Designing a minibinder against endonuclease MutS2

The target is endonuclease MutS2 from ecological metagenomes, possibly a single domain of it.

Target sequence: MRGQTLDEAIMATDKFLDDAFIAQLNKVWVIHGKGTGVLRAGVRDYLKSHPQVKSYTFAPFNEGGDGVTVVELK

Starting binder sequence: DEEILEELERAFSEYFYSNLNKYFQYLYERLEEMESEEEIREFARALAELLKRSSDRLNLIVNSFLFVDEDADYVLVISIKRIN

Computed backbone of the complex, before any changes:
Amino acid sequence: MRGQTLDEAIMATDKFLDDAFIAQLNKVWVIHGKGTGVLRAGVRDYLKSHPQVKSYTFAPFNEGGDGVTVVELK
Amino acid sequence: DEEILEELERAFSEYFYSNLNKYFQYLYERLEEMESEEEIREFARALAELLKRSSDRLNLIVNSFLFVDEDADYVLVISIKRIN
């Protein structure tokens, strides 16, 4: 169940990032639920290898930190 | 829900011109208070409506997407760009 859910979340995130890149958007915010940590960790690992991602950073320490990832697109 | 939408709009007006990252922090904190898939979906629906209204009024390109599972684990992805 969790593996299927993670795969679905990754596929949806991938499509979102592709659409954003085509629309010439250069920044995307990903808000990760704390939950069990599976979606957060899996989506975060996926971002590390996405070809259109220029860089990513967690939000500043006083602005959500671990729960918000700021993604910069190429 | 009208009350959620009004809250989201008020926060958006506060942060949009000063620090958009603070708005995303606000969204994270609110989402983490929610305990069910249904609450999270309702919140995300209100957010999508706000973003649509804001894009028309402020000339923005906006997108949002929510993935949420039955255990209320979620990923919310948002993009916002001012057109000029």

All structures and outcomes here are computed predictions, untested by experiment.

Problem 1. The starting binder is our first baseline. This step changes Y to F at position 74, which lies against target I31, H32 and G33, and V to N at position 77, which touches target F16 and V30. Which way would binding move?

Solution. Upward, the prediction says, and both edits enter the baseline. Binder F74 keeps the old contacts, suggesting the hydroxyl is dispensable. Binder N77 trades target V30 for a hydrogen bond to target T13, and binder N21 gains one to target E63. Either edit could be responsible.

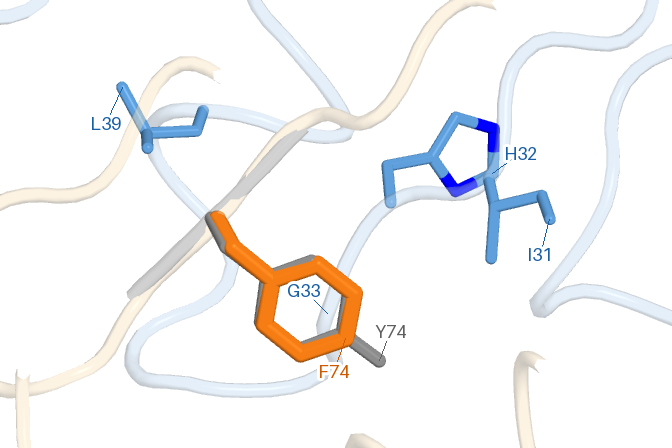
Y to F at position 74 beside target I31, H32, G33 and L39, with the old side chain gray, the new orange and target residues blue. The close-ups each come from a single predicted structure, whose polar contacts are dashed; the text follows the consensus of the predictions, so the two can differ.

Problem 2. Binder I61 rests on target L25, and binder I80 grazes target W29. Rate I to R at position 61 with I to V at position 80: helps, hurts or neutral?

Solution. It is predicted to hurt, so the baseline stays. The arginine adds a hydrogen bond to the backbone of target A23, but binder N19 and N21 lose theirs to target E63, which may outweigh the gain.

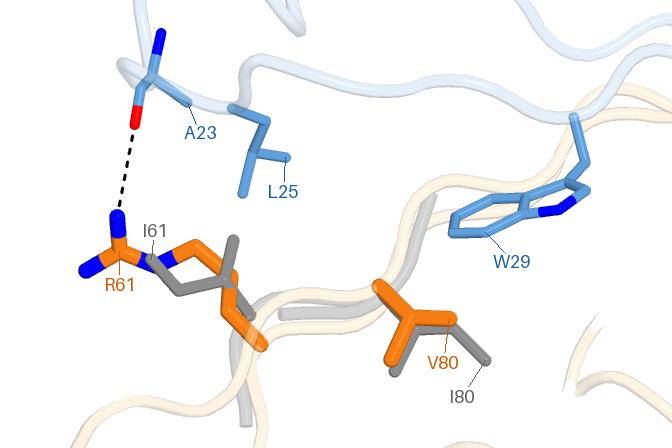
I to R at position 61 and I to V at position 80, near target A23, L25 and W29.

Problem 3. Binder N63 and N77 touch target F16, the latter also bonding to target T13, while binder L76 pairs with target I31. Should I expect a boost from N to F at position 63, L to Q at position 76 and N to G at position 77?

Solution. No, expect a steep decline, with no reliable placement of the binder. Flexible glycine may loosen the strand that pairs with the target, though any of the edits could contribute.

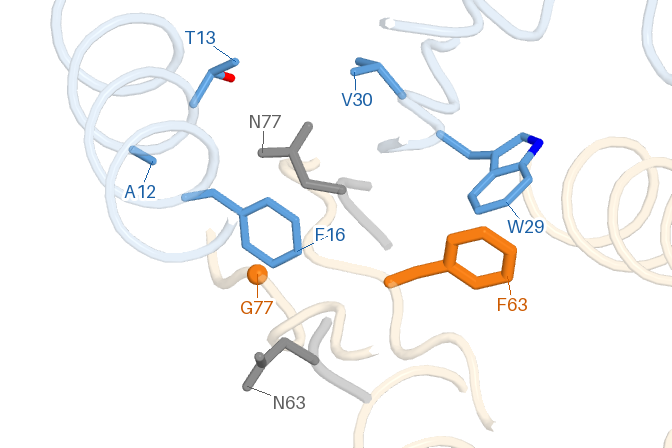
N to G at position 77 and N to F at position 63, overlaid on the earlier pose near target T13 and F16.

Problem 4. Binder F16 has no stable target contact, binder F24 touches target W29 and I31, and binder I78 pairs backbones with target W29. With F to V at position 16, F to M at position 24 and I to V at position 78, where would binding go?

Solution. Upward, as modelled, and all three edits join the baseline. Binder M24 also reaches target V68, perhaps because a flexible chain fits this hydrophobic patch better than a ring. Binder V78 preserves the pairing. No edit earns the credit alone.

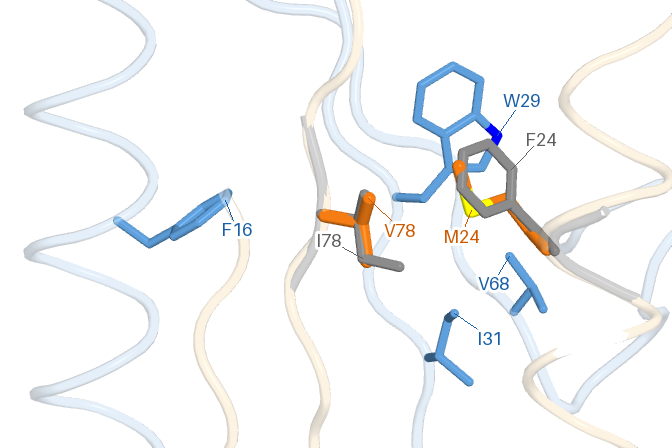
F to M at position 24 and I to V at position 78, near target W29, I31 and V68.

Problem 5. Binder Y28 touches target I31 and G67 and hydrogen-bonds to target R40. Binder I40 has no regular partner, and binder I61 meets target L25. How would you rate Y to L at position 28 with I to R at positions 40 and 61?

Solution. It hurts badly in the prediction, leaving no dependable pose. Losing tyrosine's ring and hydroxyl is one plausible cause.

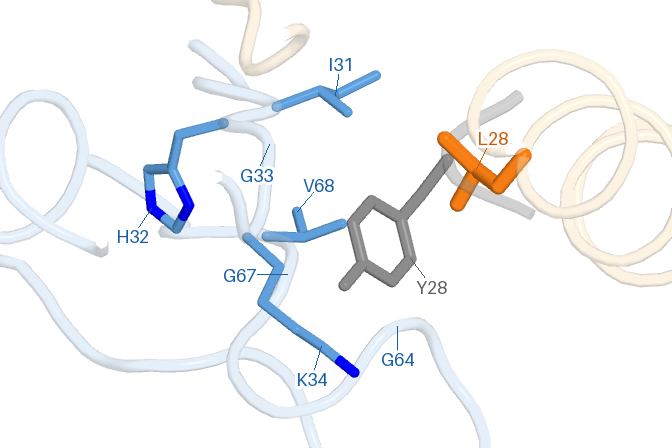
Y to L at position 28, overlaid on the earlier pose near target I31 and G67.

Problem 6. Binder N63 touches target F16, and binder I80 brushes target W29. Should N to K at position 63 with I to V at position 80 boost binding?

Solution. No, expect a decline. Lysine additionally reaches target D19 and L25, but binder N19, N21 and K22 lose hydrogen bonds to the target's N62–E63 loop, possibly the greater cost.

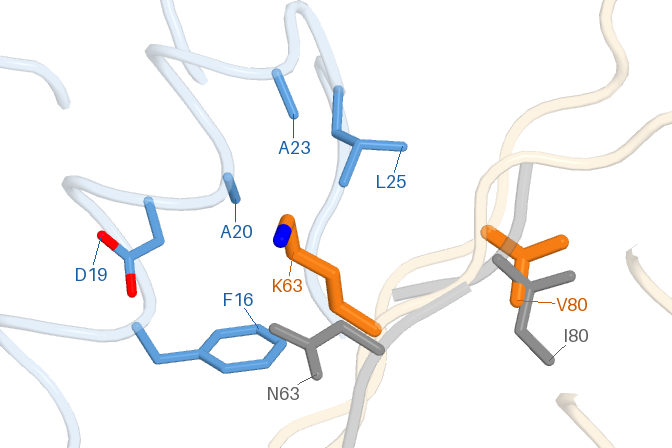
N to K at position 63 and I to V at position 80, near target F16, D19 and L25.

Problem 7. In the binder's second helix, Q25 bonds to target N62 and touches target E63 and G64, while Y28 bonds to target R40. Where would Q to A at position 25 and Y to L at position 28 send binding?

Solution. Sharply downward, by prediction. Alanine still touches target E63, and leucine lies against target I31, G64, G67 and V68, but neither side chain can hydrogen-bond. Packing alone seems a poor substitute.

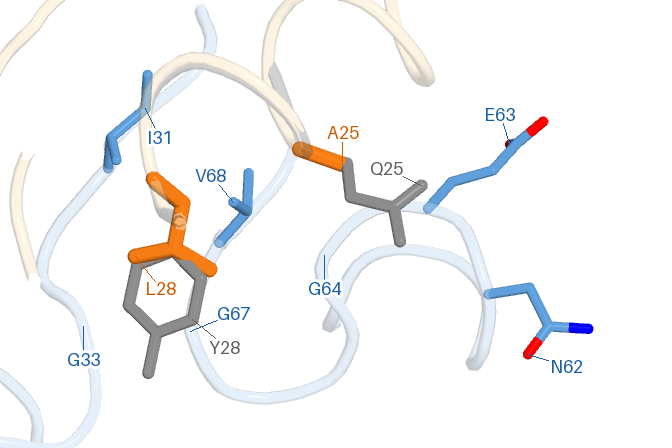
Y to L at position 28 and Q to A at position 25, near target I31, N62 and E63.

Problem 8. Binder Y28 bonds to target R40, binder S55 lacks a steady partner, and binder I61 touches target L25. Does combining Y to L at position 28, S to E at position 55 and I to R at position 61 help, hurt or do neither?

Solution. It is predicted to hurt greatly. The bond to target R40 disappears, and binder R61 makes no lasting contact. Every variant with leucine at binder position 28 falls steeply, implicating that edit without isolating it.

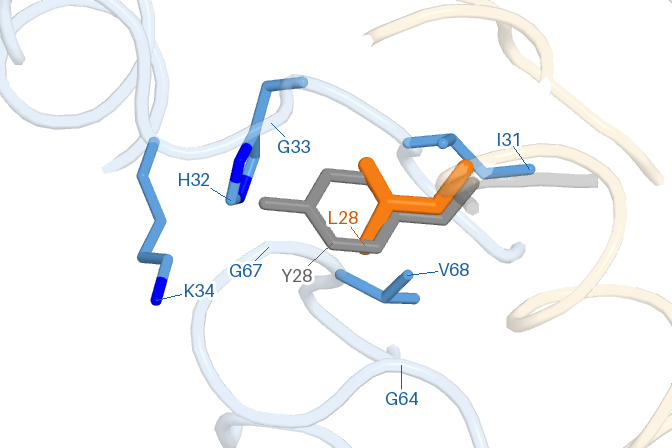
Y to L at position 28, near target I31, G64 and G67.

Problem 9. Binder N63 and S79 both touch target F16. Should I expect a boost from N to K at position 63 and S to A at position 79?

Solution. No, expect a decline. Both new residues also reach target L25, yet binder N19 and K22 lose their bonds to the target's N62–E63 loop, which may matter more.

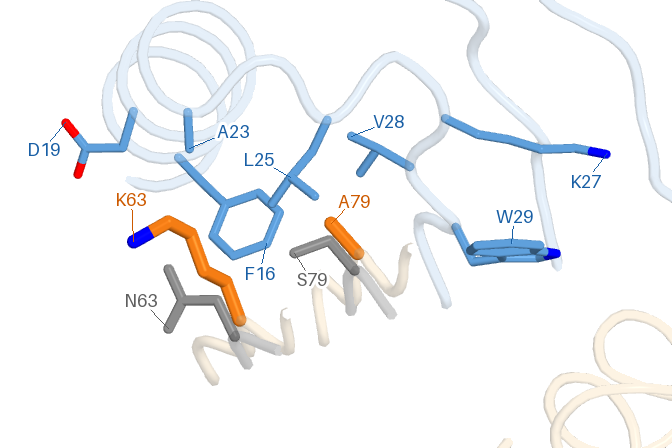
S to A at position 79 and N to K at position 63, near target F16 and L25.

Problem 10. Binder R45 has no stable contact, while binder I61 and S79 touch target L25 and F16 respectively. With R to E at position 45, I to R at position 61 and S to A at position 79, which way would binding move?

Solution. Probably nowhere, as the prediction stays about flat, and the baseline is kept. Binder R61 bonds to the backbone of target A23, while binder N77 loses its bond to target T13. Gains and losses may cancel.

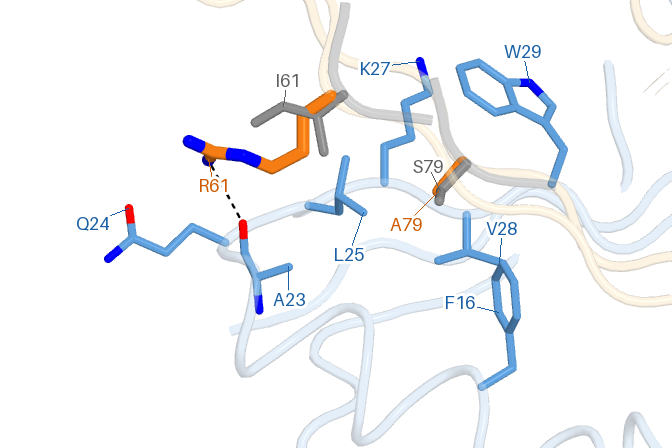
S to A at position 79 and I to R at position 61, near target F16, A23 and L25.

Problem 11. Binder I61 and D73 rest on target L25 and L39 respectively. How would you rate I to R at position 61 with D to A at position 73?

Solution. It hurts predicted binding. Arginine again bonds to target A23, but alanine only skims the target, and binder N19 and N21 release target E63. Either loss could contribute.

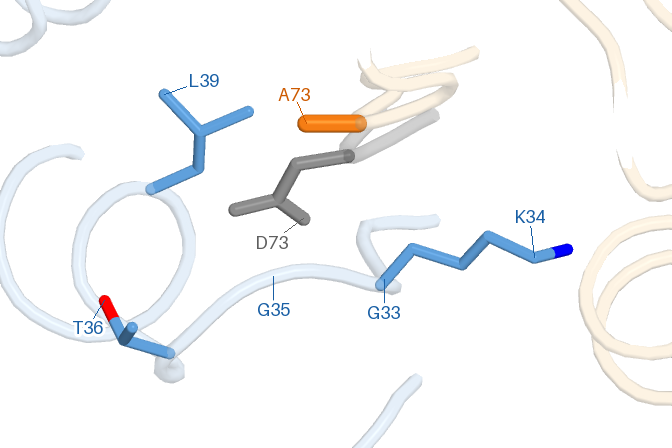
D to A at position 73, near target G33, K34 and L39.

Problem 12. Binder Q25 bonds to target N62, binder F74 covers target I31 through G33, and binder V78 pairs with target W29. Should Q to T at position 25, F to R at position 74 and V to T at position 78 boost binding?

Solution. No, expect a large decline. No trustworthy pose emerges, perhaps because helix and strand contacts are disturbed together.

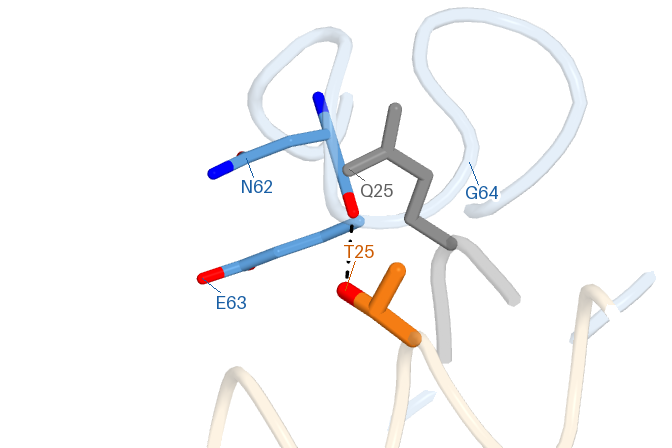
Q to T at position 25, near target N62, E63 and G64.

Problem 13. Binder K22 and Q25 both bond to the backbone of target N62 and touch target E63. If the baseline acquires K to R at position 22 and Q to E at position 25, where would binding go?

Solution. Downward, as computed. Arginine finds no steady partner, and glutamate only grazes target V68. Repulsion between the new acid and target E63 may push the loop away.

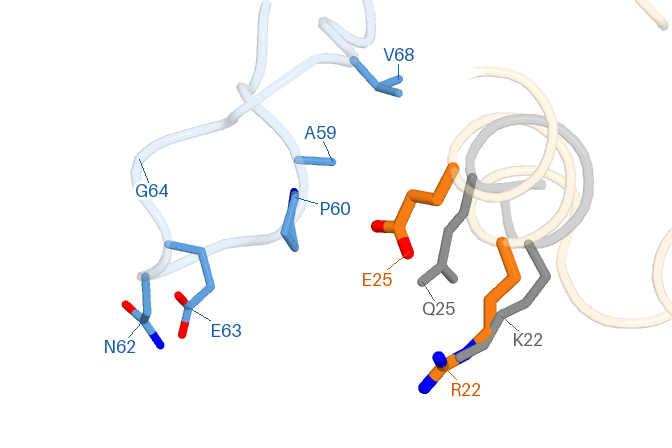
Q to E at position 25 and K to R at position 22, near target N62, E63 and V68.

Problem 14. Binder E14 has no lasting target contact, and binder N63 touches target F16. Rate E to K at position 14 with N to K at position 63: helps, hurts or neutral?

Solution. Neutral in the prediction, so the baseline stands. Binder K63 adds contacts with target D19, A20 and L25, possibly offset by lost interactions with target V68 and T13.

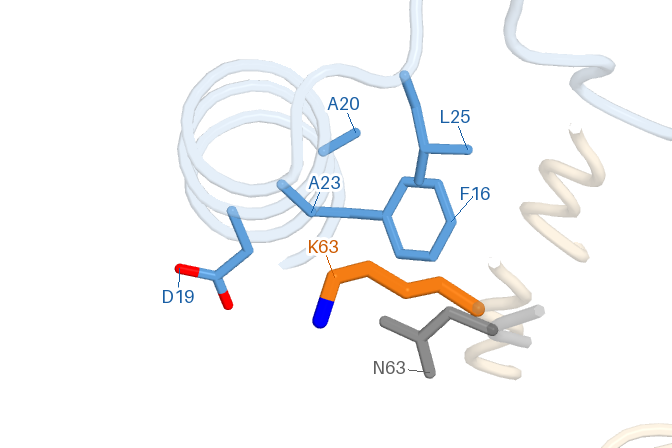
N to K at position 63, near target F16, D19, A20 and L25.

Problem 15. Binder E32 bonds to the backbone of target K34, and binder F74 covers target I31 through G33. Should I expect a boost from E to N at position 32 and F to T at position 74?

Solution. No, expect a steep decline. Asparagine still bonds to target K34 and threonine to target G33, but the ring's packing is gone. Hydrogen bonds apparently cannot replace it.

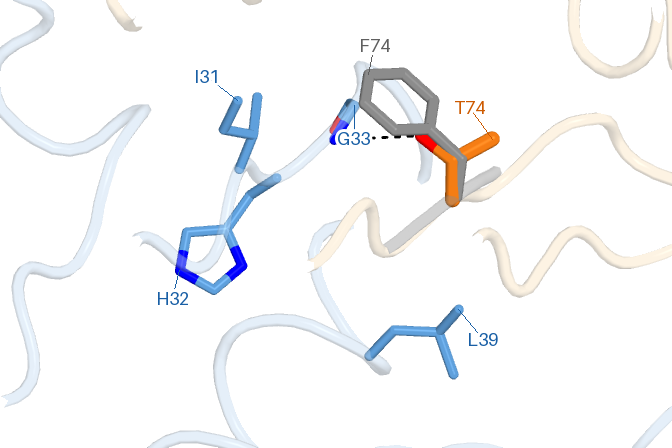
F to T at position 74, near target I31, H32 and G33.

Problem 16. Binder L20 touches target W29, binder K22 holds target N62 and E63, and binder F67 meets target T5, E8, A9 and L39. Where would L to E at position 20, K to E at position 22 and F to Y at position 67 send binding?

Solution. Downward, by prediction. Tyrosine adds a hydrogen bond to target E8 and binder E20 still touches target W29, but binder N19, N21 and E22 let go of target E63. Charge repulsion is again plausible.

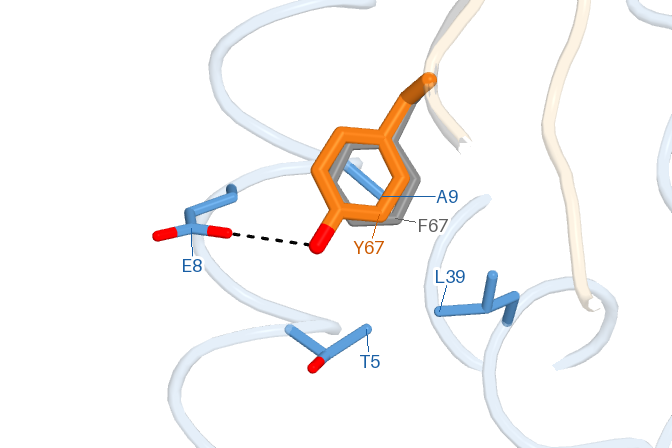
F to Y at position 67, near target T5, E8, A9 and L39.

Problem 17. Binder F65 touches target A12 and F16, binder V75 meets target L39, and binder V78 pairs with target W29. How would you rate F to H at position 65, V to A at position 75 and V to G at position 78?

Solution. It is predicted to hurt severely, and the binder cannot be placed reliably. Reduced hydrophobic bulk and a floppier strand are possible causes.

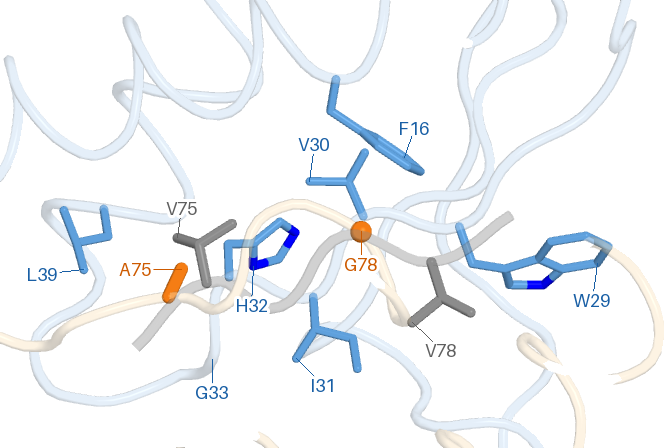
V to A at position 75 and V to G at position 78, near target W29 and L39.

Problem 18. Binder M24 touches target W29, I31 and V68, and binder N63 meets target F16. Should M to Y at position 24 with N to Y at position 63 boost binding?

Solution. No, expect a decline. Binder Y63 adds target D19 and A23, but binder Y24 misses target V68, and binder L20 and N21 lose interactions with target W29. The ring at position 24 may crowd this patch.

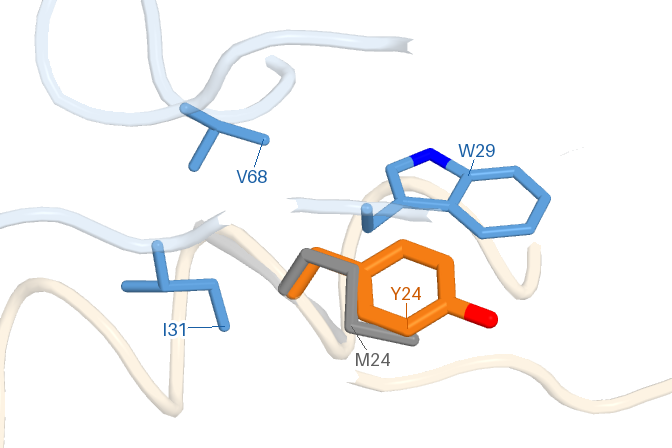
M to Y at position 24, near target W29, I31 and V68.

Problem 19. Binder N63 and D69 touch target F16 and T5 respectively. With N to W at position 63 and D to Y at position 69, which way would binding move?

Solution. Far downward, as modelled. The large rings may not fit, but with no reliable pose, contacts cannot explain the result.

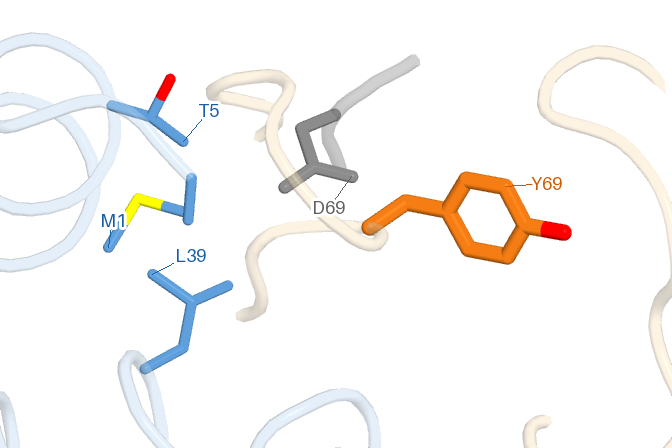
D to Y at position 69, overlaid on the earlier pose near target M1, T5 and L39.

The best predicted design carries the edits from steps 1 and 4: DEEILEELERAFSEYVYSNLNKYMQYLYERLEEMESEEEIREFARALAELLKRSSDRLNLIVNSFLFVDEDADFVLNVSIKRIN

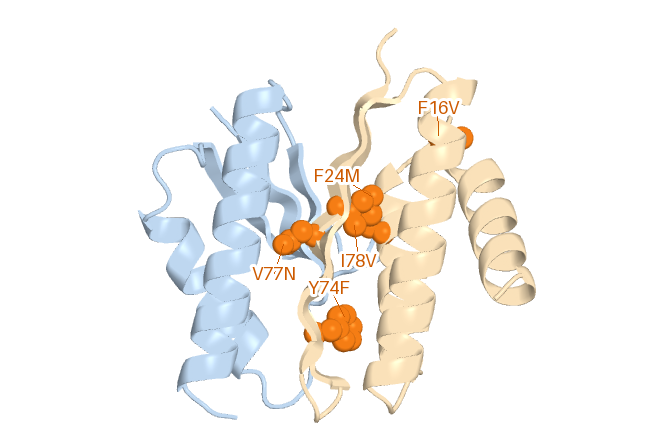
The final complex, with the target pale blue, the binder pale orange and side chains that differ from the start as orange spheres.

Because the edits come in groups, individual preferences are inferences. The predictions favor a binder strand whose positions 74, 76 and 78 pair backbones with target G33, I31 and W29, with an aromatic ring at 74 and asparagine at 77 reaching target T13. Hydrophobic binder F65, F67 and V75 cover the target's helices around A12, F16 and L39.

On the binder's second helix, they favor flexible, hydrophobic methionine at 24 and tyrosine at 28, which both packs and bonds to target R40. Binder N19, N21, K22 and Q25 supply polar contacts to the target's N62–E63 loop, and losing these repeatedly accompanies weaker predicted binding, even when contacts appear elsewhere.

The predictions argue against acids facing that loop, leucine at binder position 28, polar replacements at 74, glycine in the pairing strand and large rings at 63.